# Substitutions in a nanobody against a putative pre-16S rRNA nuclease

The nanobody covers a surface of a bacterial putative pre-16S rRNA nuclease where an exposed strand runs between helices, presenting both nonpolar and charged side chains. All structures and outcomes described here come from computation, not from measurement.

Target sequence: MQILGLDYGDKKIGLAYASAFLAEPLMVVRFERVDELFEKIKKIVTDYKIEKIVVGVSEGASAEKSMEFGYLLKDKLNLEVNFQDETLSTEEANMLSREANVSRSRRKSLEDAYAATIILQNYLDKILK

Starting nanobody: QVQLVETGGGLVQAGGSLRLSCAASGSISSIKAMGWFRQAPGKEREFVATIPSSGDFTYYADSVKGRFTISRDNGKNMVYLQMHSLKPEDTAIYYCAASFLRLITDAEDVDYWGQGTQVTVSS

Modelled complex:
């Protein structure tokens, strides 16, 4: 089963991918408008034959946008969408990117992809035990 | 630290073919994808093609689809760009790229760059 993990943000989102039980960082999608983001995600869903999407949900106003985007994907792409209630510290994402030995500027972009990876991995660990 | 070394550039007539090679060395275990970007004089560096370490997916810029093929040899940490039906507009410095991400289509997603190899397509 091909599963996509999403860490939604205002101008960019982190993506992770899993085909089995191990999530990996996929990419960072940059956008100005939600319709632009949707088309980019639709292409990835098609190319990677994604069957399920896991959307990370934090607290506050950003949670609402994340859920709205998740429901848009479910409705328009006819996919199973699950929400992972996850408070992800910047520290955890930074620690993973530092293990990859990357620059500070690159670490910030990578943080989004690693955050999505943690979200997806936590979901996988929960359902596959 | 990762080093990327390109070879195979040169001068070719329009309609001709070239094969670029990129060898990766160093701390390569964290690399999830490799690919090619190019930069023509006075233009921004643009995406050409990418392939993840698994080799299960290839991705191309629209301008090169059907003419260029990316492939890899994981045993040798090599990535190749086979270019056919070359046009003068393909003239550029071609850069090998490597990333911690599986899908690199934006220069901002590249972690390591090669030195570049010149491809010149004469009319």
């Amino acid at each position: 089963m091909q599963i996509l993990g999403l860490d939604y943000g205002d101008k960019k989102i982190g993506l992770a991918y899993a085909s089995a039980f191990l999530a990996e960082p996929l990419m960072v999608v940059r956008f100005e408008r939600v319709d632009e983001l949707f088309e980019k995600i639709k292409k990835i869903v098609t190319d990677y034959k994604i069957e399920k999407i896991v959307v990370g949900v934090s607290e506050g106003a950003s949670a609402e946008k994340s859920m709205e985007f998740g429901y848009l994907l479910k409705d328009k792409l006819n996919l199973e969408v699950n929400f992972q209630d996850e408070t992800l510290s910047t520290e955890e994402a930074n620690m993973l990117s530092r293990e990859a030995n990357v620059s500070r500027s690159r670490r910030k972009s990578l943080e989004d992809a690693y955050a999505a990876t943690i979200i997806l991995q936590n979901y996988l660990d929960k359902i596959l035990k | 630290q990762v080093q990327l070394v390109e070879t195979g550039g040169g001068l070719v007539q329009a309609g001709g073919s070239l094969r670029l090679s990129c060898a990766a060395s160093g701390s390569i275990s964290s690399i999830k994808a490799m690919g090619w970007f190019r930069q023509a004089p006075g233009k921004e560096r643009e995406f050409v093609a990418t392939i993840p370490s698994s080799g299960d997916f290839t991705y191309y810029a629209d301008s090169v689809k059907g003419r260029f093929t990316i492939s890899r040899d994981n045993g040798k940490n090599m990535v190749y760009l086979q270019m056919h039906s070359l046009k003068p507009e393909d003239t550029a410095i071609y850069y090998c790229a490597a990333s911690f991400l599986r899908l690199i289509t934006d220069a901002e997603d590249v972690d390591y760059w090669g030195q570049g190899t010149q491809v010149t397509v004469s009319s």

Numbering is sequential along each chain and follows no antibody scheme. Initially, binder CDR3 residues 100–103 lie along target residues 24–27 and against target L110, while the acidic residues later in the loop face target R30 and R106. CDR2 meets the helix bearing target K43 and Y48. Each design is compared with its parent, the best design up to that point.

## D111L

D111L in the binder is predicted to strengthen binding to the target. The CDR3 aspartate forms a salt bridge with target R106, whereas leucine only rests against it. Binder E108 and D109 lose backbone hydrogen bonds to that arginine, but binder L103 gains contact with target Y48, and binder T105 with target M27. The added packing may outweigh the polar losses. D111L is carried forward.

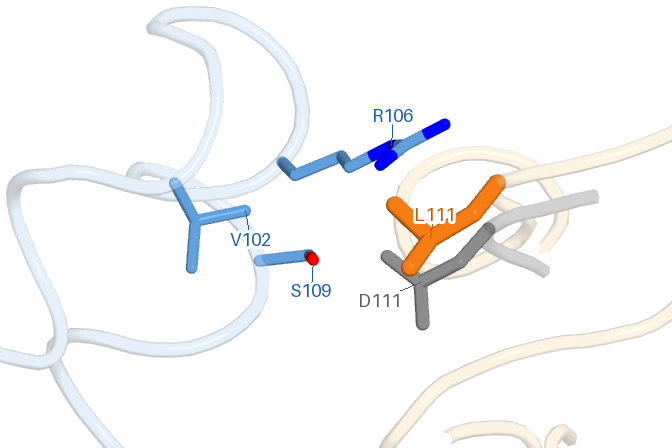
D111L beside target V102, R106 and S109, with the old side chain gray, the new one orange and target residues blue. Each close-up shows one of several predicted models, with close polar atoms joined by dashes; a bond that most other predictions lack is treated as absent in the text.

## L101E

With L101E, predicted binding goes down sharply. The parent's CDR3 leucine lies against target M27 and L110, and the variant cannot be placed reliably. A carboxylate is probably costly to bury among these nonpolar side chains.

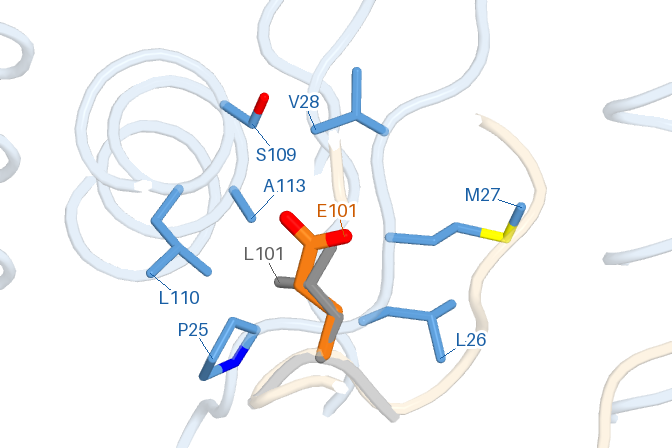
L101E with target P25, M27, L110 and their neighbours.

## D106N and D109G

For D106N with D109G, computed affinity is down. Both CDR3 aspartates form salt bridges with target R30 in the parent, and binder D109 also touches target S109. The variant's position is uncertain. Lost charge pairing is a likely cause, though the two effects cannot be separated.

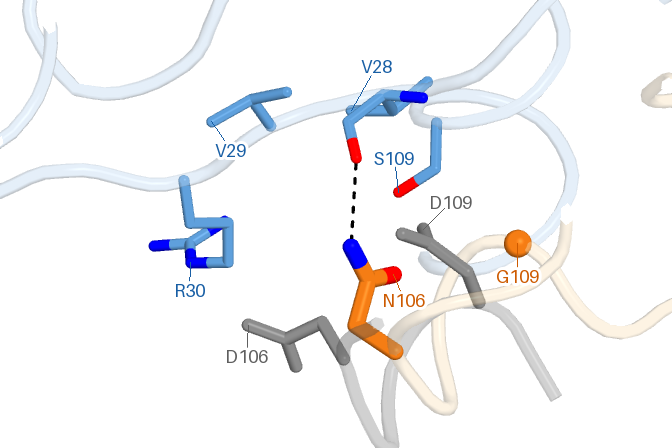
D106N and D109G with target V28, V29, R30 and S109.

## D106R

D106R is predicted to weaken binding greatly. It replaces an acidic partner of target R30 with a positive side chain, and no dependable complex emerges. Repulsion between the arginines is a plausible explanation.

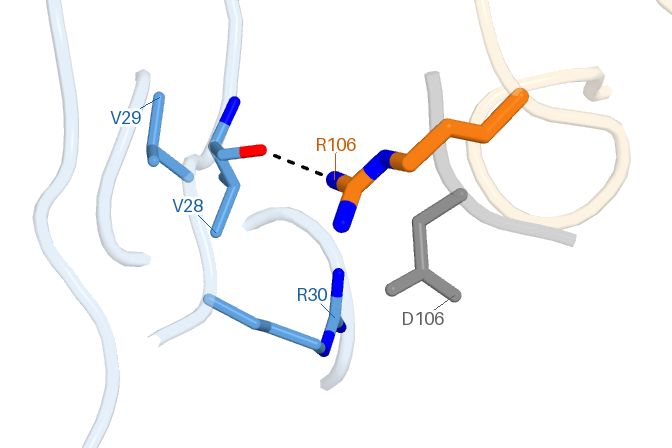
D106R near target V28, V29 and R30.

## F57G

With F57G, modelled binding goes down. The CDR2 phenylalanine rests on target D47 and Y48, while glycine only grazes the tyrosine. This helix appears to favor a side chain large enough to reach it.

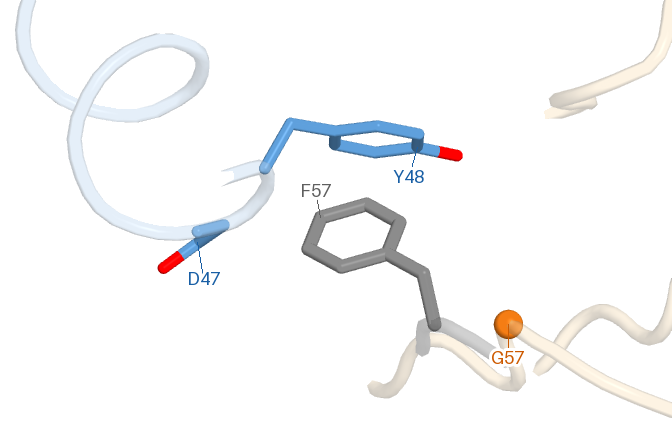
F57G beside target D47 and Y48.

## R102T

For R102T, predicted affinity is essentially flat. The CDR3 arginine's salt bridge with target E24 and its contact with target Y17 disappear. Threonine keeps the backbone pairing with target L26 and adds hydrogen bonds to the backbone of target P25. This suggests that main-chain pairing can sustain the position without a positive charge. The parent is retained.

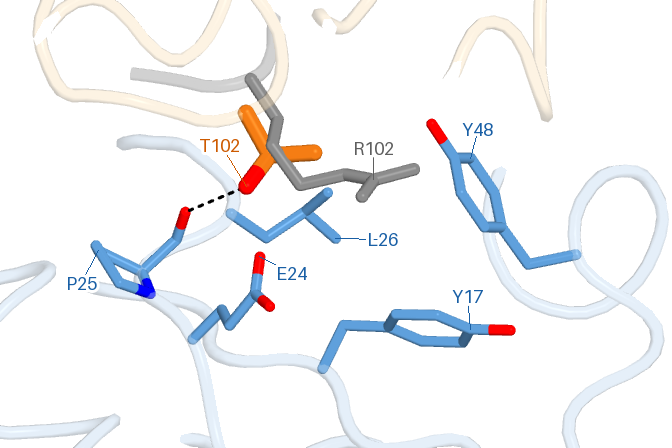
R102T with target Y17, E24, P25 and L26.

## P52F

P52F is expected to weaken binding greatly. The CDR2 proline makes only glancing contact with target Y48, and the variant has no reliable placement. The contacts do not explain the loss, although a bulky ring could crowd or reshape the loop.

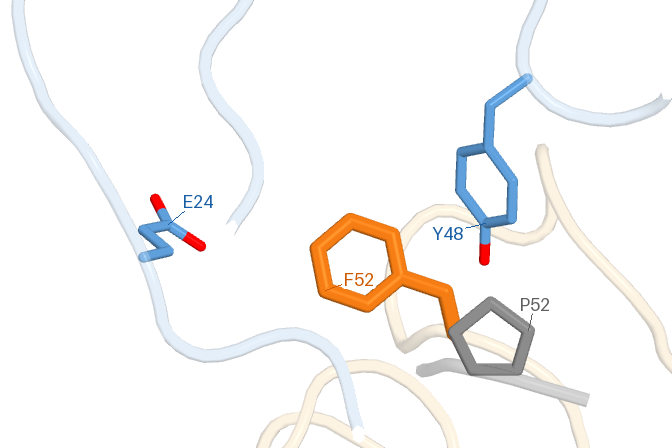
P52F with target E24 and Y48.

## R102K and D106T

With R102K and D106T, predicted binding falls steeply. In the parent these positions pair with target E24 and R30, respectively, but the variant's contacts cannot be assigned. Lysine keeps its charge and position 102 tolerates threonine, so the missing aspartate is the likelier cause, though it is not isolated.

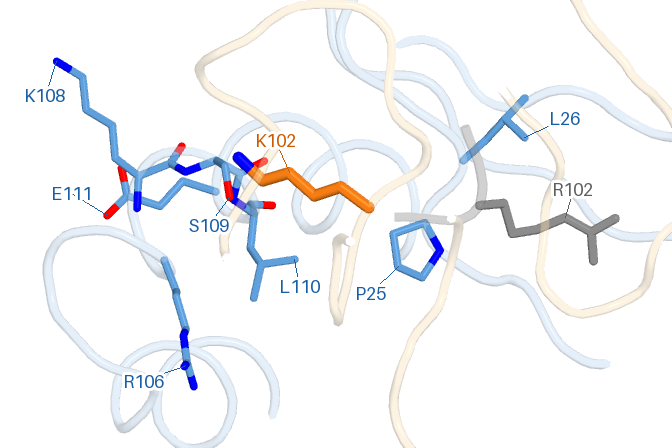
R102K, with the variant superimposed on the earlier design, shown with target residues including P25, L26 and L110.

## D109Q

For D109Q, computed affinity is far lower. Glutamine is longer than aspartate and neutral, so it cannot keep the salt bridge to target R30, and no well-defined complex results. Polarity alone seems insufficient here.

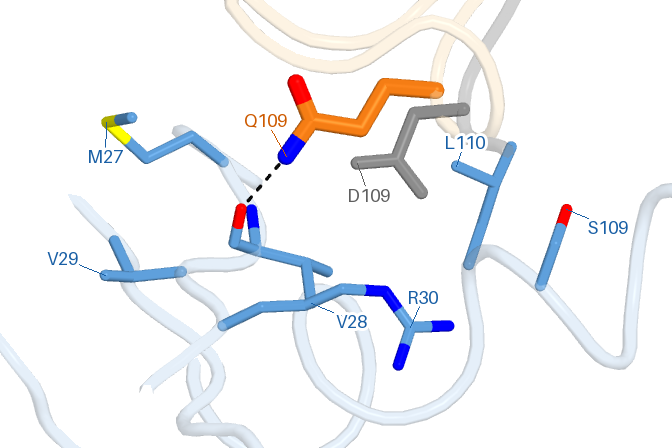
D109Q with target V28, R30, S109 and nearby residues.

## K32R

K32R is predicted to strengthen binding greatly. The CDR1 lysine has no persistent target contact, whereas arginine lies against target P25. Binder L111 also gains contact with target L110, while binder T105 leaves target M27. Since charge is unchanged, the benefit may come from arginine's reach and its broad, flat guanidinium group. K32R joins D111L in the parent.

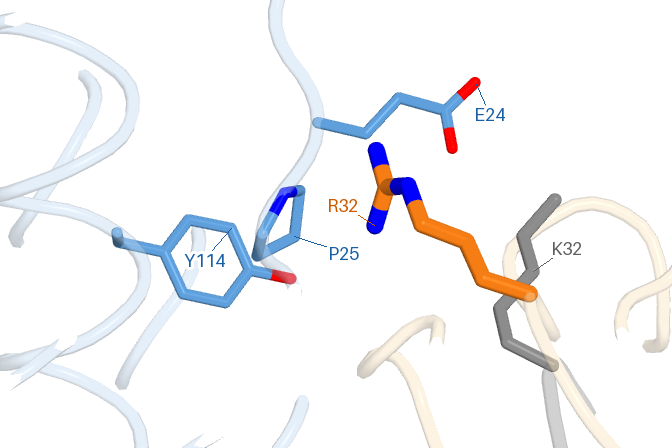
K32R beside target E24, P25 and Y114.

## V110D

With V110D, modelled binding drops sharply. This CDR3 valine has no lasting contact with the target, and the variant cannot be positioned with confidence, so direct contacts offer no explanation. The valine may support the loop's shape in a way that another acid cannot.

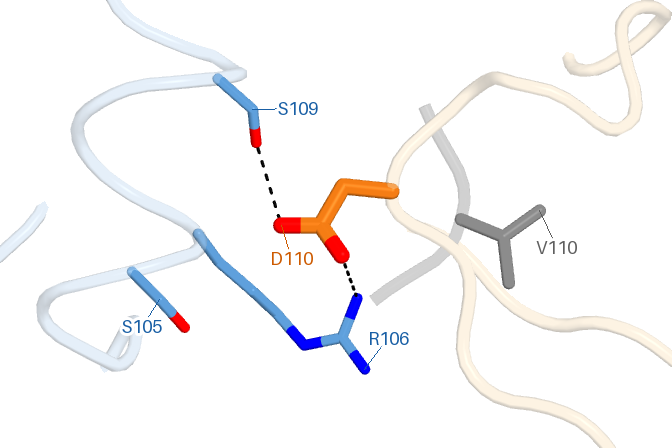
V110D with target S105, R106 and S109.

## E108D and D109R

For E108D with D109R, predicted affinity is down by a wide margin. Both original residues form salt bridges with target R30. With one shortened and the other reversed in charge, the binder finds no reliable placement. Disrupted pairing with the arginine is a reasonable inference, but neither substitution is tested alone.

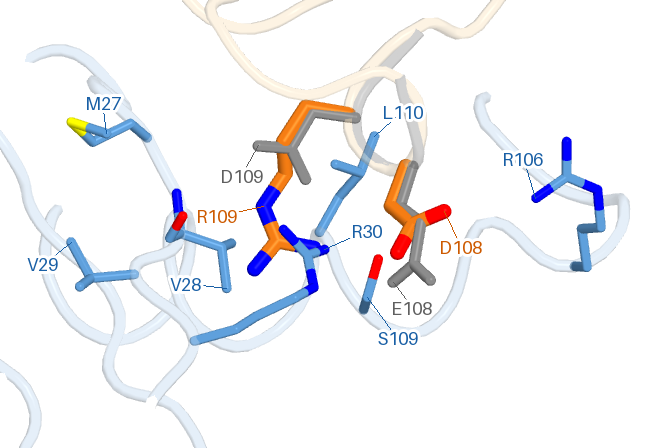
E108D and D109R, with the variant superimposed on the earlier design, shown with target residues including R30, R106 and S109.

## F57R and R102L

Together, F57R and R102L are predicted to strengthen binding. Binder R57 keeps contact with target Y48 but not D47. Binder L102 preserves the backbone hydrogen bonds to target P25 and L26 and lies against both, as well as target Y17 and E24. The salt bridge to target E24 passes to binder R32, which may make a charge at position 102 unnecessary.

Binder K65 also no longer sits near the like-charged target K43, and binder L103 loses contact with target Y48. Neither substitution can be credited separately, and both are carried forward.

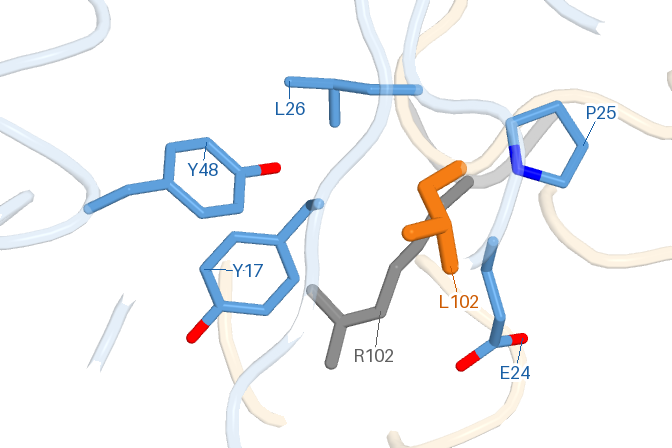
R102L with target Y17, E24, P25 and L26.

## F100P and L101F

With F100P and L101F, computed binding goes down. Binder F100 sits against target A100, V102 and L110, whereas proline only skims the surface. Binder F101 extends the leucine's contacts to target L26, V28 and A113, but binder R32 loses contact with target P25, and binder L111 with target L110. The wider reach at position 101 apparently fails to offset these losses.

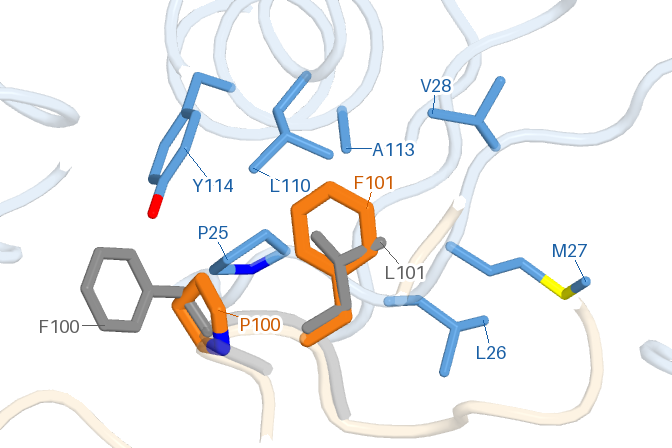
F100P and L101F with target P25, M27, L110, A113 and Y114.

## L101F and I104V

For L101F with I104V, predicted affinity is about level. Phenylalanine again reaches more of the target, and binder L111 again loses target L110. Neither residue at binder position 104 makes sustained contact. The comparison points to F100P as the likely liability in the preceding design. The parent is retained.

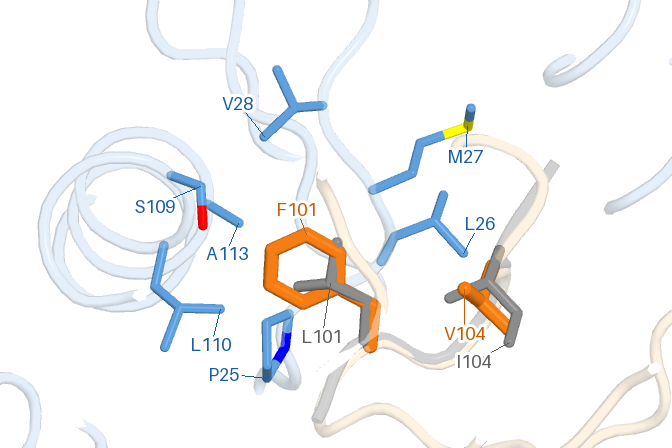
L101F and I104V with target P25, M27, V28, L110 and A113.

## R57I and L103F

R57I and L103F together are expected to weaken binding greatly. Binder I57 still touches target Y48. Binder F103 keeps the backbone bond to target L26, but its side chain shifts from target M27 to L26 and Y48, and binder Y59 stops resting against target D47. A poorer fit of the ring or the loss of arginine's charge could each contribute.

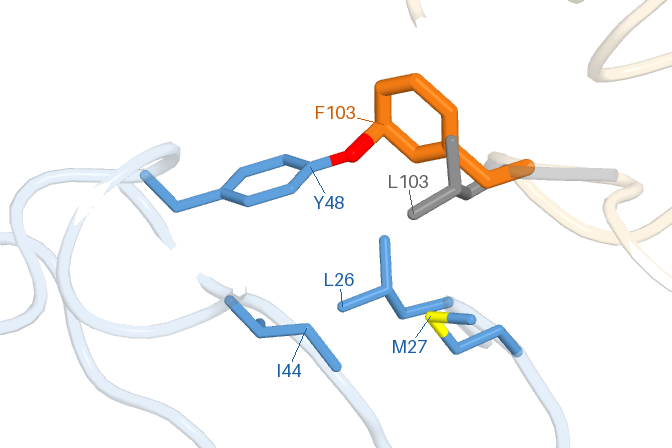
L103F with target L26, M27, I44 and Y48.

## F100L and L102P

With F100L and L102P, predicted binding goes down sharply. Binder L100 keeps contact with target V102 and L110 but loses A100. Binder P102 still touches target P25 and L26, yet its backbone hydrogen bonds to them are gone, as are the contacts with target Y17 and E24. Proline lacks an amide hydrogen and restricts the backbone, which probably disrupts the pairing, although F100L may also contribute.

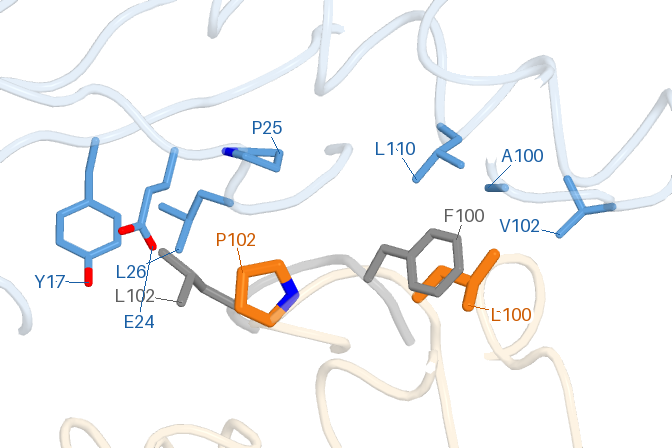
F100L and L102P with target P25, L26, A100, V102 and L110.

## The resulting design and the target's preferences

The best design carries K32R, F57R, R102L and D111L. It has a confidently modelled interface and is predicted to bind far better than the starting nanobody.

Final sequence: QVQLVETGGGLVQAGGSLRLSCAASGSISSIRAMGWFRQAPGKEREFVATIPSSGDRTYYADSVKGRFTISRDNGKNMVYLQMHSLKPEDTAIYYCAASFLLLITDAEDVLYWGQGTQVTVSS

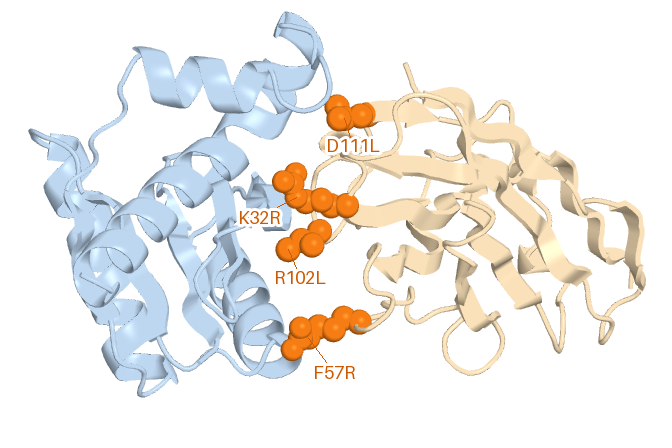
The whole final complex, with the target pale blue, the binder pale orange and side chains that differ from the start as orange spheres.

The predictions favor a nonpolar CDR3 segment whose backbone at positions 102 and 103 pairs with the target strand at P25 and L26. Binder F100 covers target A100, V102 and L110, while binder L101 and L103 meet target M27. Position 101 accepts leucine or phenylalanine, and position 102 accepts arginine, threonine or leucine.

Around this core, the predictions favor acidic binder residues at 106, 108 and 109 facing target R30, arginine at 32 beside target E24 and P25, and leucine at 111 against target R106 and L110. A sizeable side chain at binder position 57, together with Y59, covers target D47 and Y48.

They disfavor an acid at binder position 101, neutral or positive replacements at 106 and 109, and glycine at 57. Proline at 100 or 102 and the R57I and L103F pair also fare poorly, though only paired substitutions support this. Binder P52 and V110 are best retained, since the replacement tried at each sharply lowers predicted binding despite their minimal contact with the target.